Designing a nanobody against a sordariomyceta Tat pathway signal sequence protein

The target is a Tat pathway signal sequence protein from sordariomyceta, possibly a single domain of it: MTYSPAQHLLEYEERVFQLGFYPDNTLYQGQPSPELDERWLELYRMGISRVPKETAKNFANKTVLFPHDEEKNYVIELDVFHQLHCLNMIRQALHPDYYTPHMPGADGEDELLGFHHIDHCVDTIRQSLMCSVDVSVLTWEWNEKRQQNLEKGAIVHTCRNFDKVRDWAREHAIDQWFDLWHHEVNDPLDESTWVDGYNGQ

Our starting nanobody, numbered sequentially rather than by an antibody scheme, is: QVQLQESGGGLVQAGGSLRLSCAASGSKFPPEDMGWYRQAPGKEREFVAAISRSGSINYADSVKGRFTISRDNAKNTVYLQMNSLKPEDTAVYYCAVRFDLFYPKPYWGQGTQVTVSS

Predicted complex (target, then binder):
Amino acid sequence: MTYSPAQHLLEYEERVFQLGFYPDNTLYQGQPSPELDERWLELYRMGISRVPKETAKNFANKTVLFPHDEEKNYVIELDVFHQLHCLNMIRQALHPDYYTPHMPGADGEDELLGFHHIDHCVDTIRQSLMCSVDVSVLTWEWNEKRQQNLEKGAIVHTCRNFDKVRDWAREHAIDQWFDLWHHEVNDPLDESTWVDGYNGQ
Amino acid sequence: QVQLQESGGGLVQAGGSLRLSCAASGSKFPPEDMGWYRQAPGKEREFVAAISRSGSINYADSVKGRFTISRDNAKNTVYLQMNSLKPEDTAVYYCAVRFDLFYPKPYWGQGTQVTVSS
């Protein structure tokens, strides 16, 4: 198992999925509105986290220090939040008259909802689904009123407890501006830069 | 289309004060983070101050204690109160706004000139 600082928080629970058709629509569905957008943002807004050196040294891939952080924490993102962001971007892309333009691109177009970013987002979700491989068993039921077999989508799943992982992300959230153009060179995990930017020859 | 309207720059004597403002419009989303960068001639653009939607603030060391950032979420406007100005503060000041923290590139204002004379 790839190391994660949240892996010890994974608890499994049974959850029945909602169908998402009238009258069983969820609060995450509907036409665009400020209220719907806020609900989606609350799923992942806190998803950029800082962690101490003792945590960061265990990662498969190195990351950067949070700029100007006196405690020298490292920047991470648990991938479920990136994936929820991607899914939200796909949802917004279904409504181009409402959401465009809302983010600058290199040429003044909305790079966030442009084809290349949405194409990336779709593929990210495909990879996630193939990685998790949900084997929950969907069943079929004869519907007497419709005189046909209908797929029963409201079935039980064994799920990880998202709320516990999100609570962890809230506790570690970076709630300050991430200065993208500042490179912190005094990295305790990189001996070539740990002596005030000198190469430790 | 997103527009950032900057104002408040100008010429001031050392020790004086200026107040910059930047109003964001044209987005269906309220700004998440708002802040200021500055660029002096021949230098790279540098971070000055930023404030998150929840009110969390960070400042560059060179301006701490002299500059104060604030925002009005109802107006989608960020303010920079610049006190005790020094000639070294002379620069073009750029408003920077992020509407989605997971898309890290900010939207930039056109810049406003601040000139501090000796």

Every structure and outcome here is a computed view of the interface, not a laboratory finding.

Once Y to L at position 107 is in the sequence, predicted affinity is essentially unchanged. This CDR3 tyrosine rests against the target's P104, whereas leucine only grazes target M103. The ring's contact seems dispensable here, and the starting design remains our template.

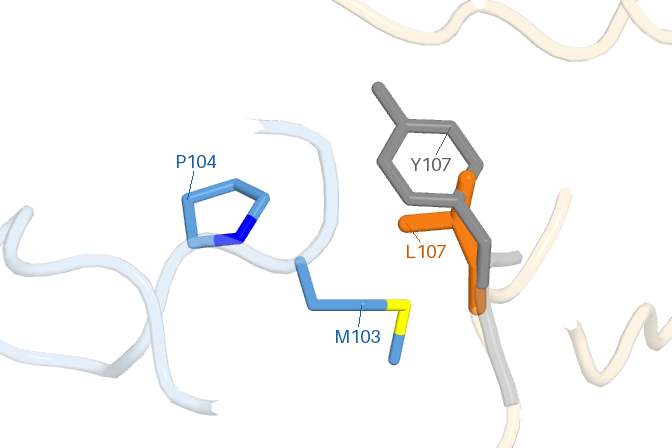
Y to L at position 107 near target M103 and P104, with the old side chain gray, the new one orange and target residues blue. Only one of the repeated predictions is pictured each time, with dashes for its possible hydrogen bonds; the text follows the consensus of the predictions, so the two can differ.

Next, S to N at position 56 with P to L at position 104, against the template: the predicted advantage goes to the variant. In CDR2, asparagine keeps serine's hydrogen bond to target D175 and also reaches that residue's backbone. In CDR3, proline touches only target L180, while leucine adds I48 and F178, a fitting set of hydrophobic partners. Either could explain the gain, and both enter the template.

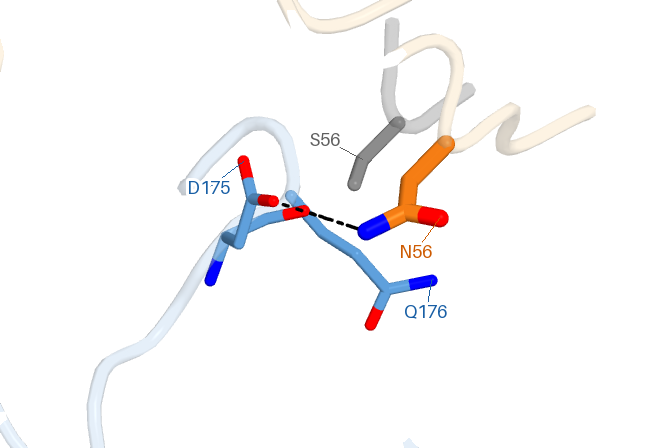
S to N at position 56, with target D175 and Q176.

Introduced into this binder, A to I at position 96 and F to Y at position 102 are a predicted setback. Isoleucine meets target W177, as alanine does. Tyrosine keeps most of phenylalanine's pocket and adds hydrogen bonds to target E77 and the backbone of Y44. Extra bulk at either position may outweigh those bonds, and we keep neither substitution.

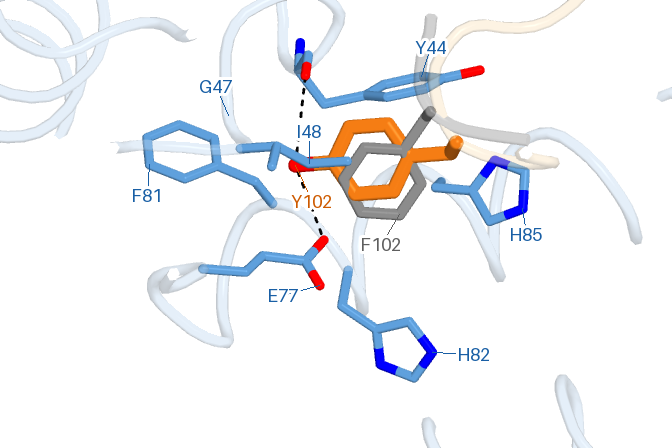
F to Y at position 102, among target Y44, I48, E77, F81 and H85.

The variant with I to T at position 57 is predicted to bind about as strongly as the template. Isoleucine is only just in reach of target Q176. With threonine, a backbone hydrogen bond forms to that residue, but it brings no evident benefit, so isoleucine stays.

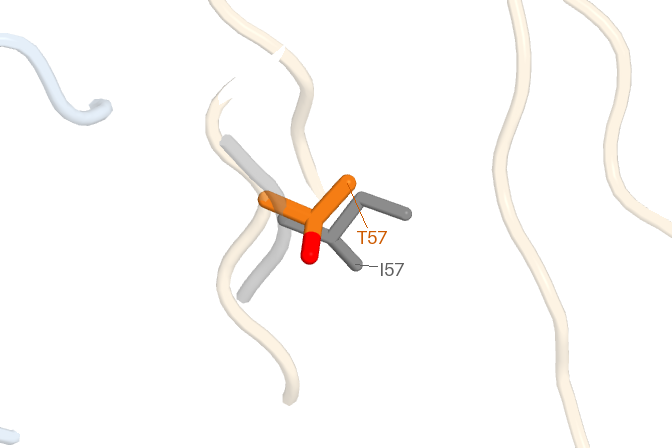
I to T at position 57, with no target residue near enough to be drawn.

The short version for K to T at position 28 with F to M at position 102: likely no change in predicted binding. In CDR1, lysine leans on target Y98; threonine adds Y99 and hydrogen bonds to the backbone of Y98 and T100. Methionine fills much the same pocket as phenylalanine, suggesting that an aromatic ring is optional there. The template stands.

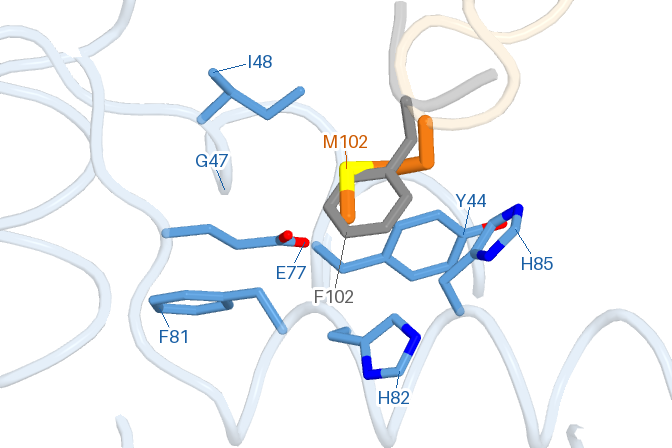
F to M at position 102, among target Y44, I48, E77, F81 and H85.

For S to G at position 52 with Y to M at position 103, the predicted effect on binding is strongly unfavorable. Glycine has no hydroxyl to continue serine's hydrogen bond to target D175. Methionine keeps target L112 but gives up tyrosine's contact with M103 and its hydrogen bond to E111. Two separate patches weaken together, so we cannot divide the blame, and we drop both substitutions.

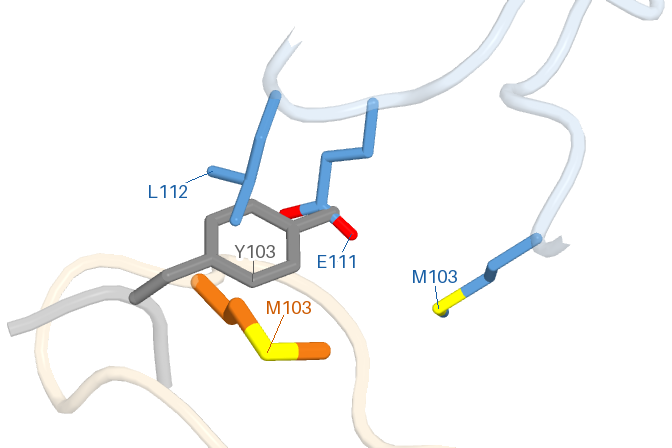
Y to M at position 103, with target M103, E111 and L112.

With L to E at position 104 and K to Y at position 105 in place, affinity is expected to be lower. Glutamate abandons leucine's hydrophobic partners, target I48, F178 and L180, and touches L112 instead. Tyrosine lies against target E111 but cannot replace lysine's salt bridge. Shifting the loop's charge toward negative beside an acidic stretch plausibly hurts, and the template is retained.

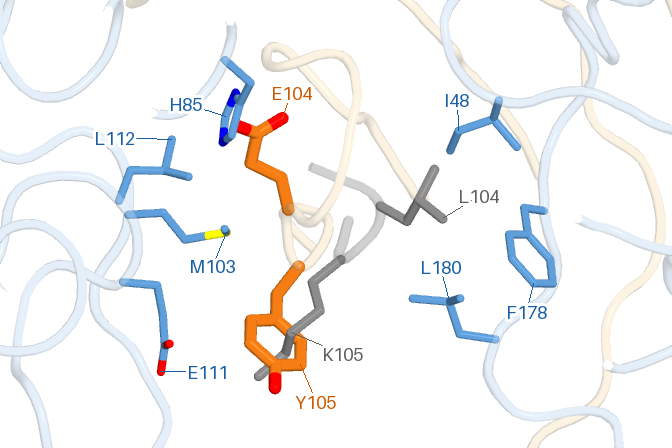
L to E at position 104 and K to Y at position 105, with target I48, E111, L112, F178 and L180.

Set N to D at position 56 and Y to N at position 103 against the template, and the template has the predicted advantage. Aspartate replaces asparagine's hydrogen bonds to target D175 with a like charge, and the binder's S52 and S54 lose their bonds to D175 too. Asparagine at 103 bonds to target H85 but lets go of M103 and E111. Repulsion is a reasonable suspect, though not an isolated one. Neither substitution is kept.

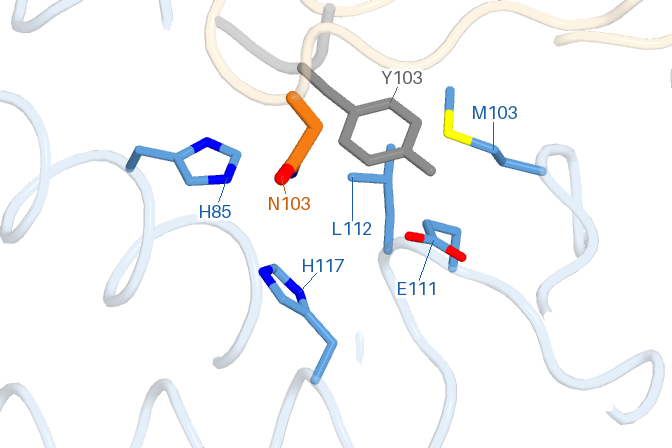
Y to N at position 103, with target H85, M103, E111 and L112.

Together, E to Q at position 32 and A to H at position 50 are a major setback for predicted binding. In the template, the CDR1 glutamate forms a salt bridge with target R45, and the CDR2 alanine sits against W177. The variant cannot be placed reliably on the target, so we have no new contacts to read. Lost charge or crowding could be responsible, and we discard the pair.

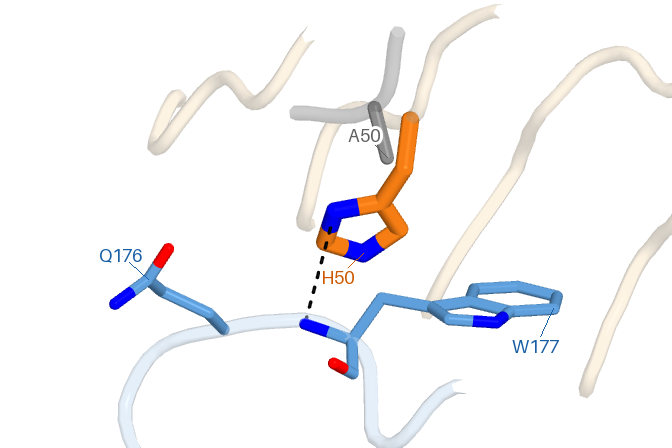
A to H at position 50, with target Q176 and W177.

The variant with F to R at position 102 and Y to K at position 103 is expected to bind about as well as the template. Arginine loses target G47 and F81 but gains H82 and a salt bridge to E77. Lysine retains only L112 from tyrosine's contacts. The new charge pair may offset those losses, and we leave the template as it is.

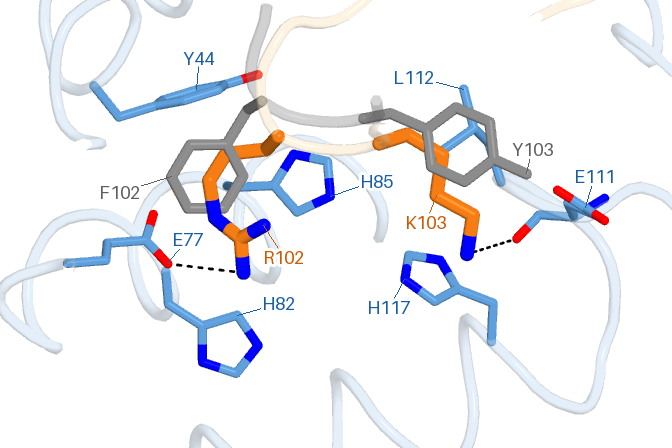
F to R at position 102 and Y to K at position 103, with target Y44, E77, H82, H85, E111 and L112.

In short, R to G at position 98 with Y to F at position 103 means much worse predicted binding. Arginine lies along target W177 and hydrogen bonds to the backbone of F178; glycine hardly reaches W177. Phenylalanine contacts target H85 and L112 but lacks the hydroxyl for E111. Since the previous variant tolerates losing that tyrosine, the arginine is the likelier loss, though this is an inference. Neither goes forward.

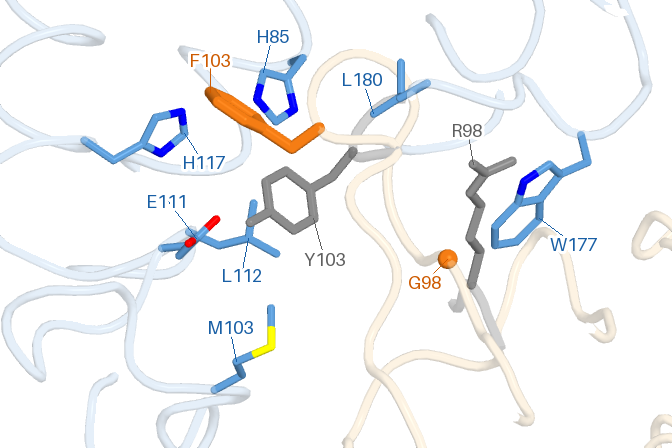
R to G at position 98 and Y to F at position 103, with target H85, E111, L112 and W177.

The computed call on R to P at position 98 with K to D at position 105 is strongly unfavorable. Proline still touches target W177 but cannot donate a hydrogen bond to F178. Aspartate forfeits lysine's salt bridge to target E111 and merely brushes W181. Both remove positive charge facing an acidic target, which may add to the damage. We stay with the template.

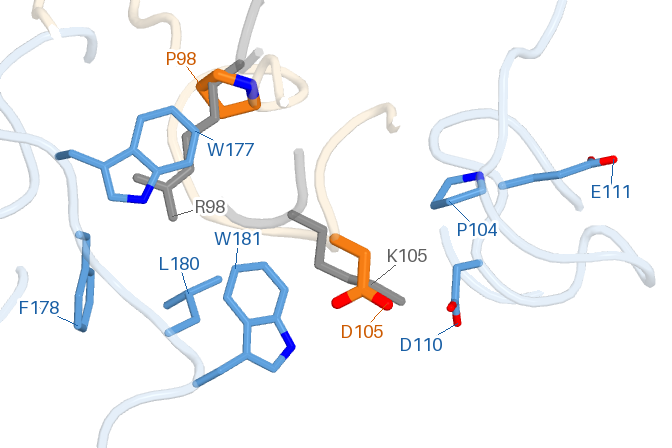
R to P at position 98 and K to D at position 105, with target E111, W177, F178 and W181.

Once I to L at position 57 and P to R at position 106 are in the sequence, predicted affinity is far lower. Leucine, like isoleucine, scarcely meets target Q176. Arginine keeps proline's contacts with target W177 and W181, adds L180, and bonds to the backbone of F178, while the binder's R98 loses that same bond. The arginines may compete, or proline may be needed to shape the loop. We keep neither substitution.

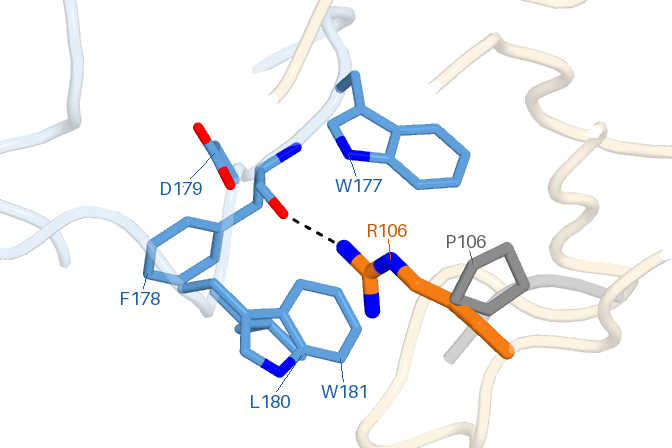
P to R at position 106, with target W177, F178, L180 and W181.

F to L at position 29 with F to L at position 102, versus the template: predicted advantage to the variant. Leucine at 29 keeps target D37 but loses Y99. Leucine at 102 holds all of phenylalanine's partners and adds target R45, while the binder's D100 gains a hydrogen bond to target Y44. A compact side chain may let CDR3 settle better, although position 29 could contribute too. Both join the template.

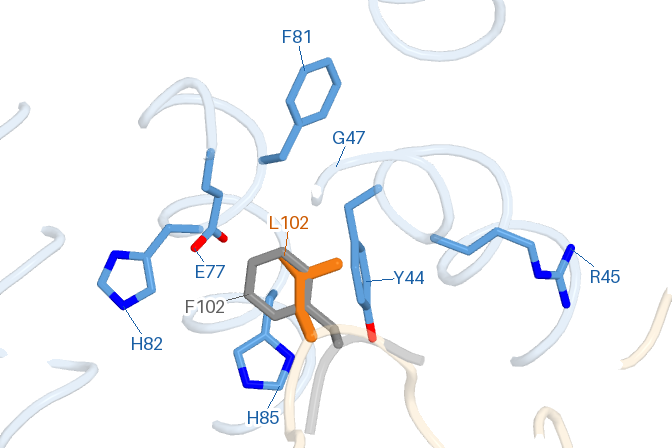
F to L at position 102, among target Y44, R45, G47, E77, F81 and H85.

Introduced on its own, E to Y at position 32 is a setback for predicted binding. Glutamate's salt bridge to target R45 disappears, and tyrosine only skims R45 and D175. This points to the value of the charge pair, and fits the earlier result with glutamine here. Glutamate stays.

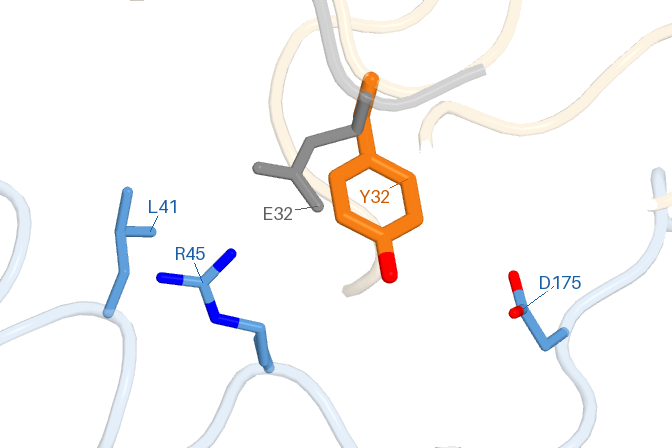
E to Y at position 32, with target L41, R45 and D175.

The variant with L to P at position 101 is predicted to bind more strongly. This CDR3 leucine makes only glancing contact with target R45 and I48, whereas proline nestles against L41, Y44 and R45. Its ring seems to suit this surface and may also stiffen the loop. The binder's L102 loses touch with target E77, yet the net prediction improves, and proline enters the template.

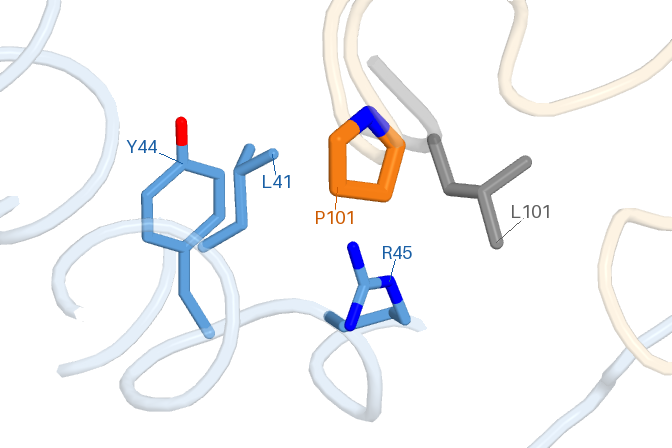
L to P at position 101, with target L41, Y44 and R45.

For G to H at position 35 with I to F at position 57, the short version is much worse predicted binding. Histidine presses on target W177, which glycine hardly reaches. Phenylalanine makes no lasting target contact, and the backbone hydrogen bond from 57 to target Q176, present in this template, is gone. Crowding beside W177 is possible, but the contacts do not settle the cause. We reject both.

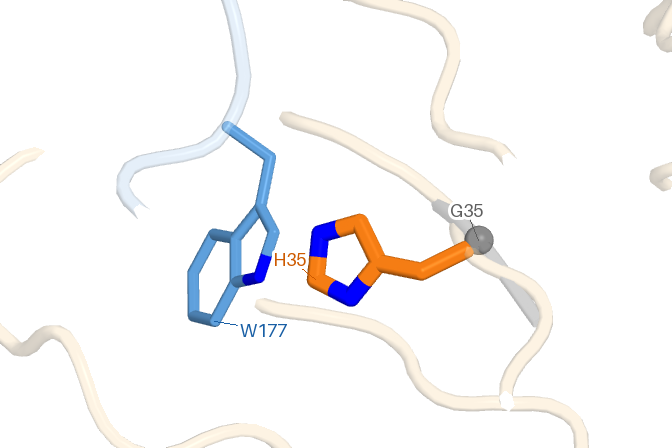
G to H at position 35, with target W177.

The best design therefore carries F to L at positions 29 and 102, S to N at 56, L to P at 101 and P to L at 104. It has a confidently modelled interface and is predicted to bind far better than the start: QVQLQESGGGLVQAGGSLRLSCAASGSKLPPEDMGWYRQAPGKEREFVAAISRSGNINYADSVKGRFTISRDNAKNTVYLQMNSLKPEDTAVYYCAVRFDPLYLKPYWGQGTQVTVSS

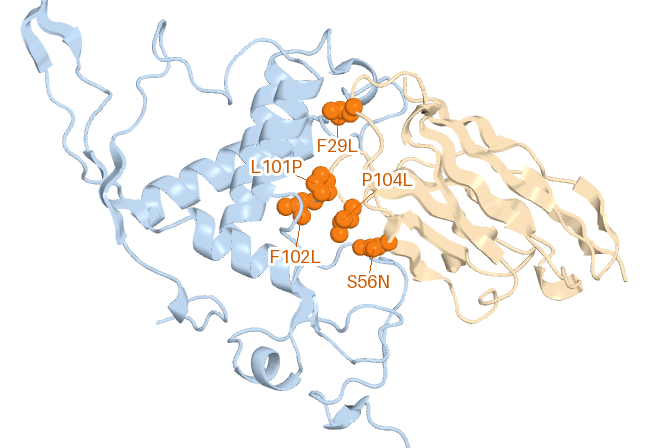
The whole final complex, with the target pale blue, the binder pale orange and side chains that differ from the start as orange spheres.

So what does this target want? The predictions favor a CDR3 with compact hydrophobic side chains: proline at 101 against target L41, Y44 and R45, leucine at 102 by Y44, I48, F81 and H85, and leucine at 104 by I48, F178 and L180. Only the proline's benefit is isolated, and 102 also tolerates methionine or arginine in the pairs tried.

Around target W177 and W181, they favor keeping the binder's R98 and P106, framework aromatics Y37, F47 and W108, and small residues at 35, 50 and 96. Target D175 suits neutral hydrogen bond donors at binder positions 52, 54 and 56. Target R45 calls for glutamate at 32, while the acidic D110 and E111 suit lysine at 105, beside the binder's Y103.

What the predictions discourage, mostly on the evidence of paired substitutions, is added bulk near target W177, new acidic residues at binder positions 56, 104 or 105, and giving up the binder's E32 or R98. An extra hydrogen bond alone is no promise of better predicted binding.